Antibody against an acyl carrier protein: what each interface replacement did

The only tryptophan in this target lies in a loop at the binding site, where it is accompanied by a few greasy side chains and a great many acidic ones. The target is an acyl carrier protein from Collimonas, possibly a single domain of it, and the binder is an antibody Fv. Every structure and every binding outcome here was computed from modelled complexes, not measured, so whether any of these designs really binds is unknown.

Target: MSAADTTTIRIRERVLSILADELAHPGEPLDVYVPISALGADSLDAIELTMEVESELKISFSDDEWFAADMTAMQIVERVVAKVNAV

Starting antibody: VH: QVQLVQSGAEVKKPGSSVKVSCKASGGNFNSYIIGWVRQAPGQGLEWVGSVRPARGKTNYARKFQGRVTITADKSSNIAYMELTSLRFEDTAVYYCARFMSESEGPSRRSILTGFAVWGQGTTVTVSS VL: QSALTQPPSASGSPGQSVTISCTGTYNDIGRYDYVSWYQQHAGKVPKLMIFEVSKRPSGVPDRFSGSKSGNTASLTVSGLQAEDEADYYCSSPGSRVSIRVFGGGTKLTVL

Predicted starting complex, target first:
Amino acid sequence: MSAADTTTIRIRERVLSILADELAHPGEPLDVYVPISALGADSLDAIELTMEVESELKISFSDDEWFAADMTAMQIVERVVAKVNAV
Amino acid sequence: QVQLVQSGAEVKKPGSSVKVSCKASGGNFNSYIIGWVRQAPGQGLEWVGSVRPARGKTNYARKFQGRVTITADKSSNIAYMELTSLRFEDTAVYYCARFMSESEGPSRRSILTGFAVWGQGTTVTVSS
Amino acid sequence: QSALTQPPSASGSPGQSVTISCTGTYNDIGRYDYVSWYQQHAGKVPKLMIFEVSKRPSGVPDRFSGSKSGNTASLTVSGLQAEDEADYYCSSPGSRVSIRVFGGGTKLTVL
Repeated sequence: MSAADTTTIRIRERVLSILADELAHPGEPLDVYVPISALGADSLDAIELTMEVESELKISFSDDEWFAADMTAMQIVERVVAKVNAV
Repeated sequence: QVQLVQSGAEVKKPGSSVKVSCKASGGNFNSYIIGWVRQAPGQGLEWVGSVRPARGKTNYARKFQGRVTITADKSSNIAYMELTSLRFEDTAVYYCARFMSESEGPSRRSILTGFAVWGQGTTVTVSS
Repeated sequence: QSALTQPPSASGSPGQSVTISCTGTYNDIGRYDYVSWYQQHAGKVPKLMIFEVSKRPSGVPDRFSGSKSGNTASLTVSGLQAEDEADYYCSSPGSRVSIRVFGGGTKLTVL
């Protein structure tokens, strides 16, 4: 396993942890395949999550890269991984 | 244009409860995040908690967890803060304040970066 | 615990610059670039002077500037004027973006 693969796994875990803390019910796994709006998030929650990920990873998303309530947790993870890898 | 008007001063006995109101006028109340900040006489600012009226999502400072309930009534544009089991050290001016809106800052992240609008404050005195 | 540490007082003469520090931890100021500063004149409500570390709301003069390095944020008031005499508070997210902590406040005196 390469150092890049290990870093990607760590980023994925960190992002999923942030999303679970905000969206998952206690003791239930986060459903990563439904839009976060189906988990109770609105557009302000999506902004809040974007800010939390930016702060956790010390990255900055352009306006068109911000999370939206119609995104799934999987799509959010993929966007974050893509952002980090483009550096 | 956005104004926050709070309910009047309260004098309460130890062990009782107080409920302070904060009416918002102007703007879109459902897009706000309303915070509560208190200031004891001669002391600094202390965050109590916040509410997002649209979904009723709350956050409380750990110090107040279990004694504070913050709510919002979307139909009347009023946020409330109720503090129970009052102690002498709860004597303070209680402010409501609105975080910056999406349109007031240079980016959407500005919504959680500063309290842009403040109510006039409500003095709560806990006295036997 | 006490959230953020500020000096209890600061002073300067008219025309000088004064810097007020605000020291937290990695879990607040170090983690988040969302420091805000508030001015409060005696008997008045607080006023937002700086948000997002260094940005000014409309109507705040550019002689108020903010910065951050590591776990310490700073407010600099240049060209000091008599009306700048007030209490100044810093604030940052705490354990989450939606949680707030305040500094203890700094009384700025204009000599």

The tryptophan is Trp66. Leu44, Ile47 and Met51 are the main greasy residues on the helices, among acids such as Glu22, Asp45, Glu48 and Glu52. Antibody numbering is sequential along each chain. The starting antibody was the first reference, and each mutant was compared with the reference of the moment.

1. Binding affinity following heavy-chain arginine 52 to glutamine and isoleucine 111 to arginine, with light-chain tyrosine 34 to isoleucine and arginine 96 to asparagine, was predicted to be much lower. In the reference, heavy-chain Arg52 (CDR-H2) formed salt bridges with target Asp42 and Asp45, and light-chain Arg96 (CDR-L3) formed one with Glu22. Heavy-chain Ile111 (CDR-H3) rested on Ile47, and light-chain Tyr34 (CDR-L1) on Met51. The mutant gave no docking the model trusted, so its new contacts can't be read. Losing two positive charges that faced acids probably hurt, but the four replacements can't be separated.

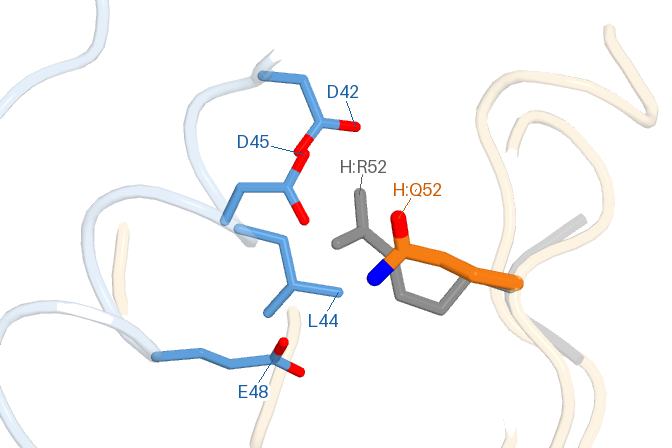
Heavy-chain arginine 52 to glutamine, with the old side chain gray, the new one orange and target residues Asp42, Leu44, Asp45 and Glu48 blue. Only one of the repeated predictions is pictured each time, with dashes for its possible hydrogen bonds; some don't hold up in repeat predictions, and the text doesn't count them.

2. Light-chain arginine 31 to asparagine, aspartate 33 to asparagine, tyrosine 34 to phenylalanine and valine 97 to alanine: predicted binding deteriorated sharply versus the reference. Arg31 (CDR-L1) had paired with target Glu52 and Glu56, and its backbone had hydrogen-bonded to Lys58; Asn31 only grazed Lys58. Residue 33 had no lasting contact before or after. Phe34 and Ala97 (CDR-L3) still touched Met51, but the hydrogen bond from the backbone of residue 97 to Glu52 was gone. Asparagine carries no charge to offer the two glutamates, a likely part of the loss.

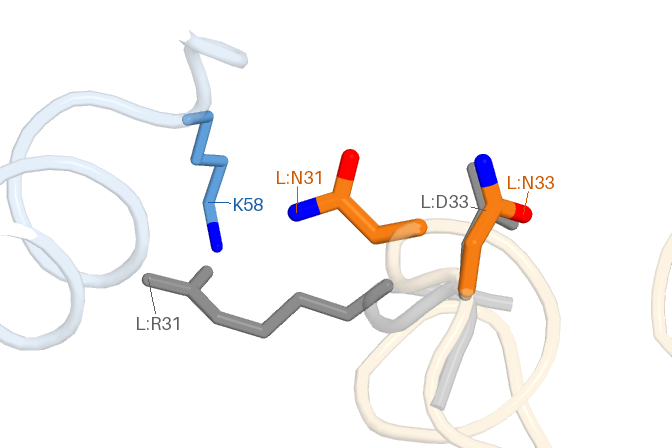
Light-chain arginine 31 to asparagine and aspartate 33 to asparagine, with the old binder laid onto the new pose and target Lys58 drawn.

3. The mutant with light-chain tyrosine 34 to threonine and serine 95 to histidine was predicted to be less able to bind the target than the reference. Tyr34 had covered target Met51, while Thr34 reached nothing lastingly, presumably because it is much smaller. In CDR-L3, Ser95 had brushed Glu52, and His95 made only faint contacts with Met51, Glu52 and Ser55. The whole pose also moved, and heavy-chain Arg55 gave up its salt bridge with Asp42.

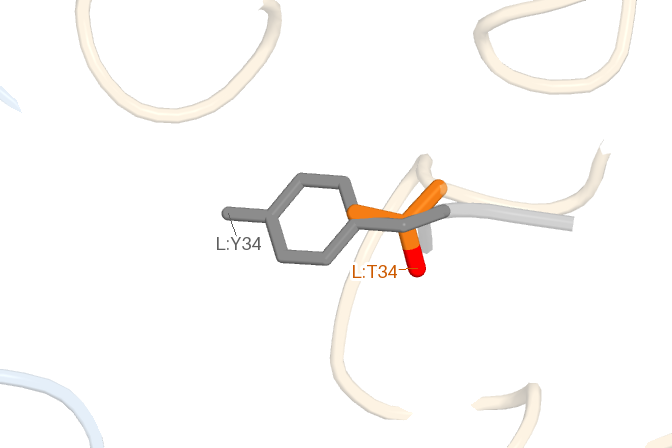
Light-chain tyrosine 34 to threonine, with the old binder laid onto the new pose and no target residue close enough to be drawn.

4. Binding affinity following heavy-chain arginine 52 to phenylalanine and leucine 112 to alanine, with light-chain arginine 31 to lysine and arginine 96 to leucine, was predicted to be much lower. Phe52 kept Leu44 but lost the salt bridges with Asp42 and Asp45. In CDR-H3, Leu112 had covered Glu48 and Met51; Ala112 hardly met Met51. Leu96 lost the salt bridge with Glu22. Lys31, by contrast, kept both salt bridges and the backbone hydrogen bond to Lys58. The inference is that the lost charge and bulk elsewhere mattered more than the lysine, though the mixture doesn't prove it.

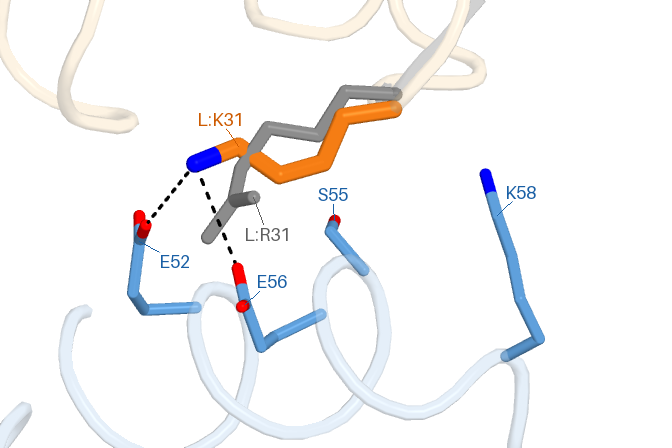
Light-chain arginine 31 to lysine, with target residues Glu52, Ser55, Glu56 and Lys58 drawn.

5. Heavy-chain arginine 55 to glutamate: predicted binding deteriorated sharply versus the reference. Arg55 (CDR-H2) had lain against target Gly40, Ala41 and Asp42, with a salt bridge to Asp42 and a side-chain hydrogen bond to the backbone of Gly40. With Glu55, the model found no docking it could trust. A negative charge placed near Asp42 would be expected to repel it.

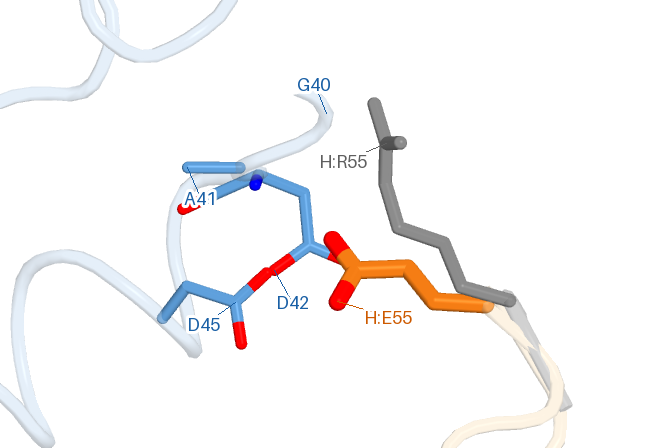
Heavy-chain arginine 55 to glutamate, with the mutant laid onto the earlier design's pose and target residues Gly40, Ala41, Asp42 and Asp45 drawn.

6. The mutant with light-chain tyrosine 34 to phenylalanine and valine 97 to alanine was predicted to be less able to bind the target than the reference. The pose shifted: Phe34 left Met51 for Trp66, and Ala97 moved from Met51 to Glu48, losing the backbone hydrogen bond to Glu52. Heavy-chain Arg108 also let go of Ile47 and the Trp66 ring. Alanine's smaller side chain may have anchored this part of the light chain less well, but the phenylalanine may share the blame.

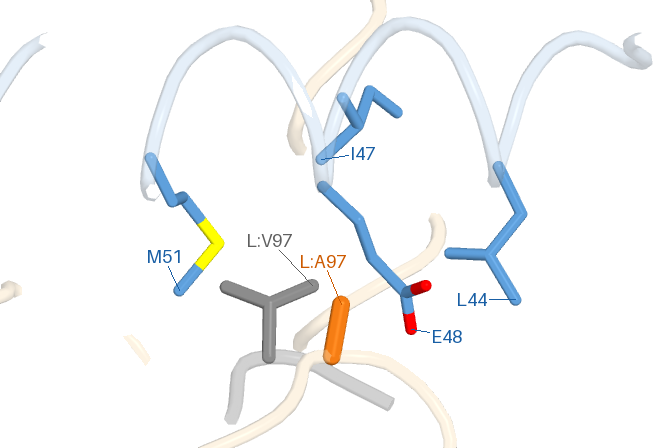
Light-chain valine 97 to alanine, with the old binder laid onto the new pose and target residues Leu44, Ile47, Glu48 and Met51 drawn.

7. Binding affinity following heavy-chain leucine 112 to valine was predicted to be lower. Leu112 had sat against target Glu48 and Met51; Val112 made only a faint contact with Ile47. The pose shifted too, costing heavy-chain Lys57 its salt bridge with Asp45 and Arg55 its contacts with Asp42. Valine is smaller than leucine, and probably filled this spot less well.

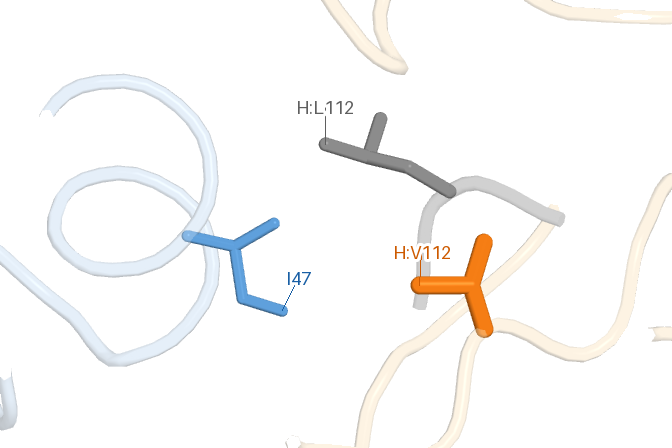
Heavy-chain leucine 112 to valine, with the old binder laid onto the new pose and target Ile47 drawn.

8. Heavy-chain alanine 54 to valine and isoleucine 111 to leucine, with light-chain arginine 31 to glutamate and serine 98 to histidine: predicted binding deteriorated sharply versus the reference. Some contacts grew: Leu111 reached Leu44 as well as Ile47, and His98 (CDR-L3) lay on Glu48 and hydrogen-bonded to Glu52. Val54 (CDR-H2) merely grazed Asp42. Glu31, however, lost every lasting contact that Arg31 had made. Its negative charge would be expected to repel Glu52 and Glu56, a plausible main cause, though not an isolated one.

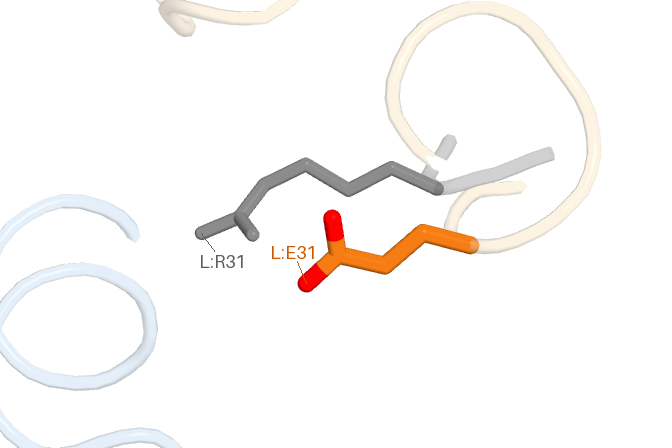
Light-chain arginine 31 to glutamate, with the old binder laid onto the new pose and no target residue close enough to be drawn.

9. The mutant with heavy-chain glycine 105 to alanine was predicted to be better able to bind the target than the reference, and it became the new reference. Residue 105 is in CDR-H3 and had no lasting target contact before or after. Elsewhere, heavy-chain Ile33 (CDR-H1) came to rest on Leu44, while Arg55 lost its salt bridge with Asp42 and Ile111 was reduced to grazing Ile47. This mixed exchange doesn't explain the gain.

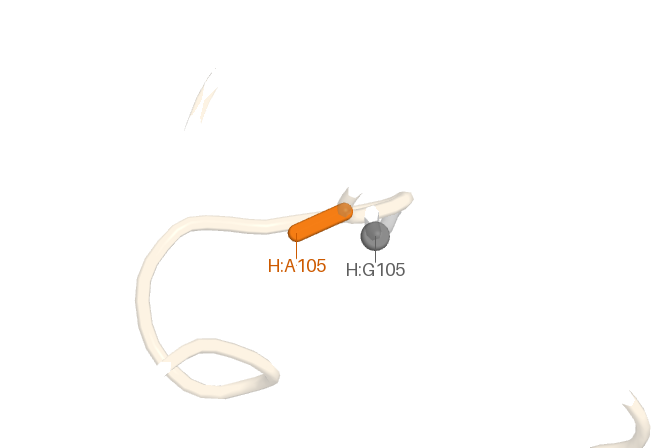
Heavy-chain glycine 105 to alanine, with no target residue close enough to be drawn.

10. Binding affinity following light-chain tyrosine 32 to leucine was predicted to be lower. Tyr32 (CDR-L1) had hydrogen-bonded to target Glu52 and lain against Glu52 and Ser55. Leu32 kept only Ser55, and light-chain Arg31 lost its salt bridge with Glu52 as well. Leucine has no polar group with which to replace the tyrosine's hydrogen bond, which probably contributed.

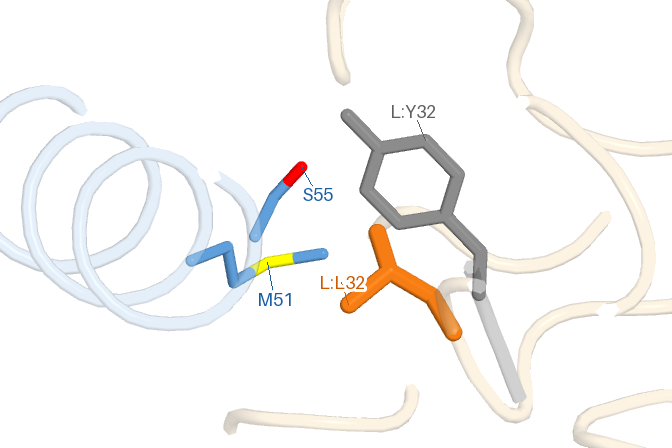
Light-chain tyrosine 32 to leucine, with the old binder laid onto the new pose and target residues Met51 and Ser55 drawn.

11. Heavy-chain lysine 57 to glutamine, glutamate 102 to phenylalanine and isoleucine 111 to threonine, with light-chain valine 97 to lysine: predicted binding deteriorated sharply versus the reference. Lys57 (CDR-H2) had formed salt bridges with Glu22 and Asp45, and Val97 had touched Met51 and Glu52, with its backbone hydrogen-bonded to Glu52. Glu102 and Ile111, both in CDR-H3, had only grazed Ile47. No trustworthy docking emerged for the mutant. Glutamine can't replace lysine's charge, but any of the four could have done the damage.

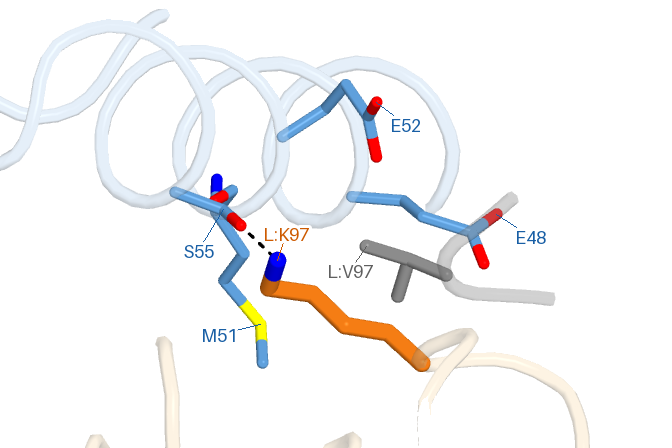
Light-chain valine 97 to lysine, with target residues Glu48, Met51, Glu52 and Ser55 drawn.

12. The mutant with heavy-chain isoleucine 111 to leucine and light-chain arginine 100 to lysine was predicted to be better able to bind the target than the reference, and both replacements were carried forward. Ile111 had only skimmed Ile47, whereas Leu111 settled against Leu44. Residue 100 (CDR-L3) had no lasting contact either way. The new greasy contact is a reasonable explanation, but the pair was not separated.

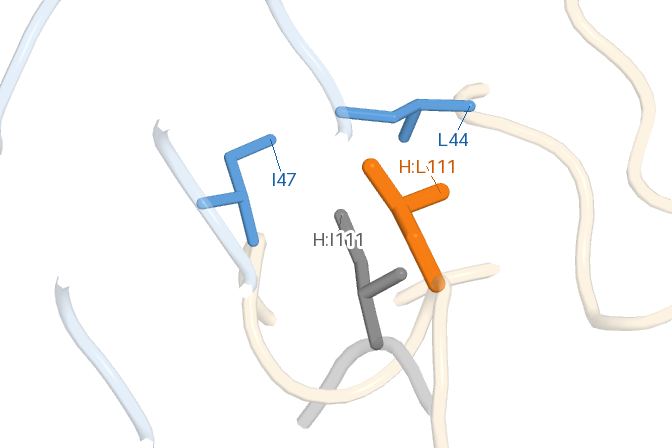
Heavy-chain isoleucine 111 to leucine, with target residues Leu44 and Ile47 drawn.

13. Binding affinity following heavy-chain threonine 58 to alanine and light-chain tyrosine 32 to phenylalanine was predicted to be lower. Residue 58 (CDR-H2) had no lasting contact before or after. Phe32 stayed on Ser55 but lost the hydrogen bond to Glu52 and the contact with it. Phenylalanine keeps the aromatic ring without the hydroxyl, so the missing polar group is the likelier reason.

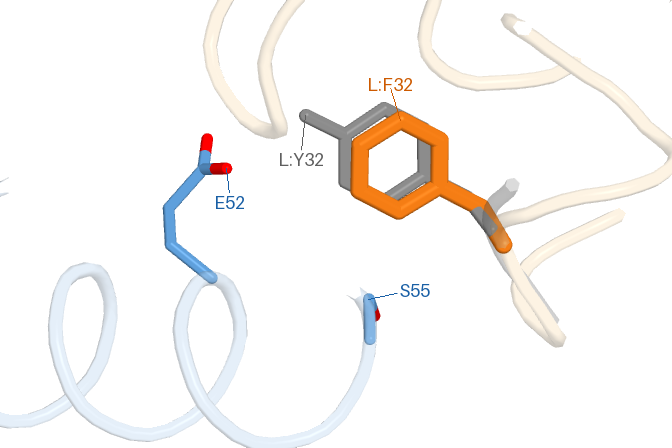
Light-chain tyrosine 32 to phenylalanine, with target residues Glu52 and Ser55 drawn.

14. Heavy-chain serine 31 to alanine, alanine 54 to proline, arginine 109 to serine and leucine 111 to histidine: predicted binding deteriorated sharply versus the reference. Arg109 (CDR-H3) had lain on Met51 and Trp66, formed a salt bridge with Glu54 and used its side chain to hydrogen-bond to the backbone of Phe61. Ser109 only grazed Ile47. His111 kept Leu44, Pro54 gained Asp42, and Ala31 (CDR-H1) lost a faint touch on Leu44. The pose shifted. Serine is too small and uncharged to do arginine's work, probably a large part of the loss.

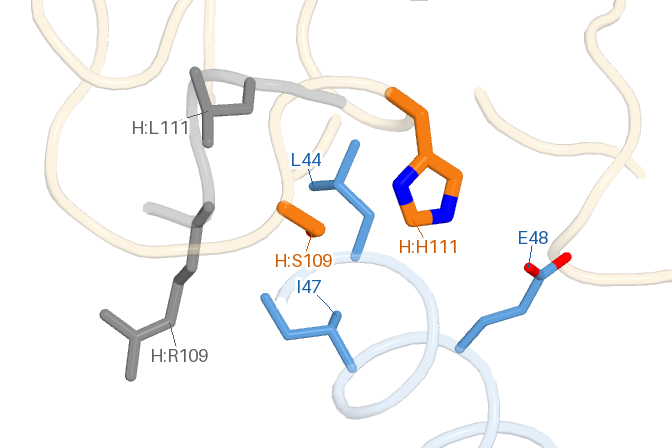
Heavy-chain arginine 109 to serine and leucine 111 to histidine, with the old binder laid onto the new pose and target residues Leu44, Ile47 and Glu48 drawn.

15. The mutant with heavy-chain arginine 109 to aspartate was predicted to be far less able to bind the target than the reference. Asp109 kept none of arginine's contacts with Met51, Trp66, Glu54 and Phe61. The pose shifted, and the neighboring Leu112 lost Glu48 and Met51. Swapping a positive charge for a negative one near Glu54 would be expected to cause repulsion.

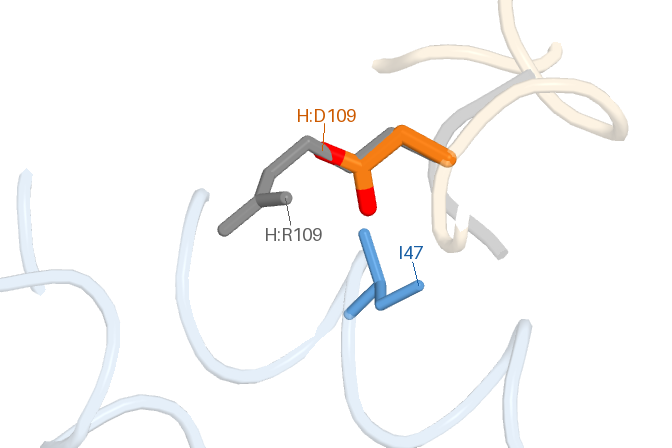
Heavy-chain arginine 109 to aspartate, with the old binder laid onto the new pose and target Ile47 drawn.

16. Binding affinity following light-chain tyrosine 32 to phenylalanine and valine 97 to alanine was predicted to be much lower. Phe32 again kept Ser55 but lost Glu52. Ala97 held Met51, Glu52 and the backbone hydrogen bond, giving up only Glu48. Losing tyrosine's polar group probably hurt, but the contacts don't show how the cost was divided.

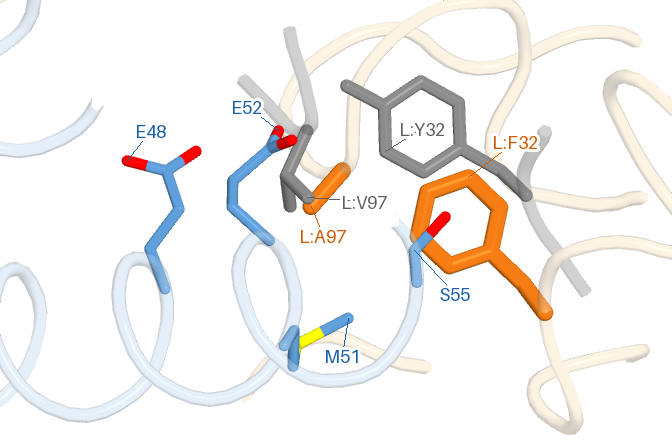
Light-chain tyrosine 32 to phenylalanine and valine 97 to alanine, with target residues Glu48, Met51, Glu52 and Ser55 drawn.

17. Heavy-chain serine 31 to threonine, proline 53 to valine and arginine 55 to serine, with light-chain glycine 94 to glutamate: predicted binding improved over the reference, and all four replacements were kept. Arg55 had touched Gly40 and Asp42, while Ser55 only grazed Asp42. Thr31 lost a faint contact with Leu44, and neither Val53 (CDR-H2) nor Glu94 (CDR-L3) made a lasting one. Heavy-chain Arg52 also lost its salt bridge with Asp42. The contacts don't explain the improvement.

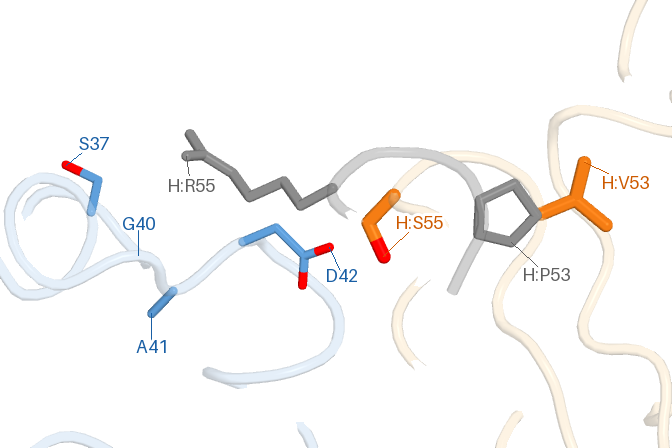
Heavy-chain proline 53 to valine and arginine 55 to serine, with target residues Ser37, Gly40, Ala41 and Asp42 drawn.

That last mutant was the overall best, predicted to bind far better than the starting antibody. It combined heavy-chain Thr31, Val53, Ser55, Ala105 and Leu111 with light-chain Glu94 and Lys100.

Final antibody: VH: QVQLVQSGAEVKKPGSSVKVSCKASGGNFNTYIIGWVRQAPGQGLEWVGSVRVASGKTNYARKFQGRVTITADKSSNIAYMELTSLRFEDTAVYYCARFMSESEAPSRRSLLTGFAVWGQGTTVTVSS VL: QSALTQPPSASGSPGQSVTISCTGTYNDIGRYDYVSWYQQHAGKVPKLMIFEVSKRPSGVPDRFSGSKSGNTASLTVSGLQAEDEADYYCSSPESRVSIKVFGGGTKLTVL

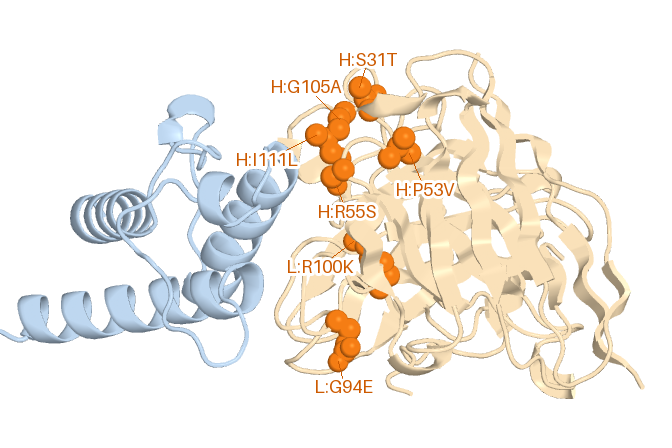
The whole final complex, with the target pale blue, the binder pale orange and the side chains that differ from the start shown as orange spheres.

What this target wants, as far as the predictions go, is positive charge facing its acids and well-fitted greasy or aromatic side chains between them. The clearest positions are those changed alone. Heavy-chain 109 favored arginine, which served Glu54, Met51, Trp66 and Phe61 together; aspartate there was much worse. Heavy-chain 112 favored leucine over the smaller valine, and light-chain 32 favored tyrosine, with its hydrogen bond to Glu52, over leucine.

Other lessons are less certain because replacements came together. Arginine at heavy-chain 52 and light-chain 96, and lysine at heavy-chain 57, paired with acids in the final model, and every mutant that lost one fared much worse. Light-chain 31 appears to need a positive charge; lysine preserved the contacts, but only within a losing mixture. Tyrosine at light-chain 34 and valine at 97 look worth keeping, and leucine at heavy-chain 111 looks promising.

Above all, the predictions favor avoiding negative charge near the target's acids. Heavy-chain 55 shows the nuance: glutamate was much worse, yet serine was accepted within an improved combination, so arginine was not essential there. Finally, the gain from alanine 105, which touched nothing lastingly, is a reminder that a contact list doesn't account for everything.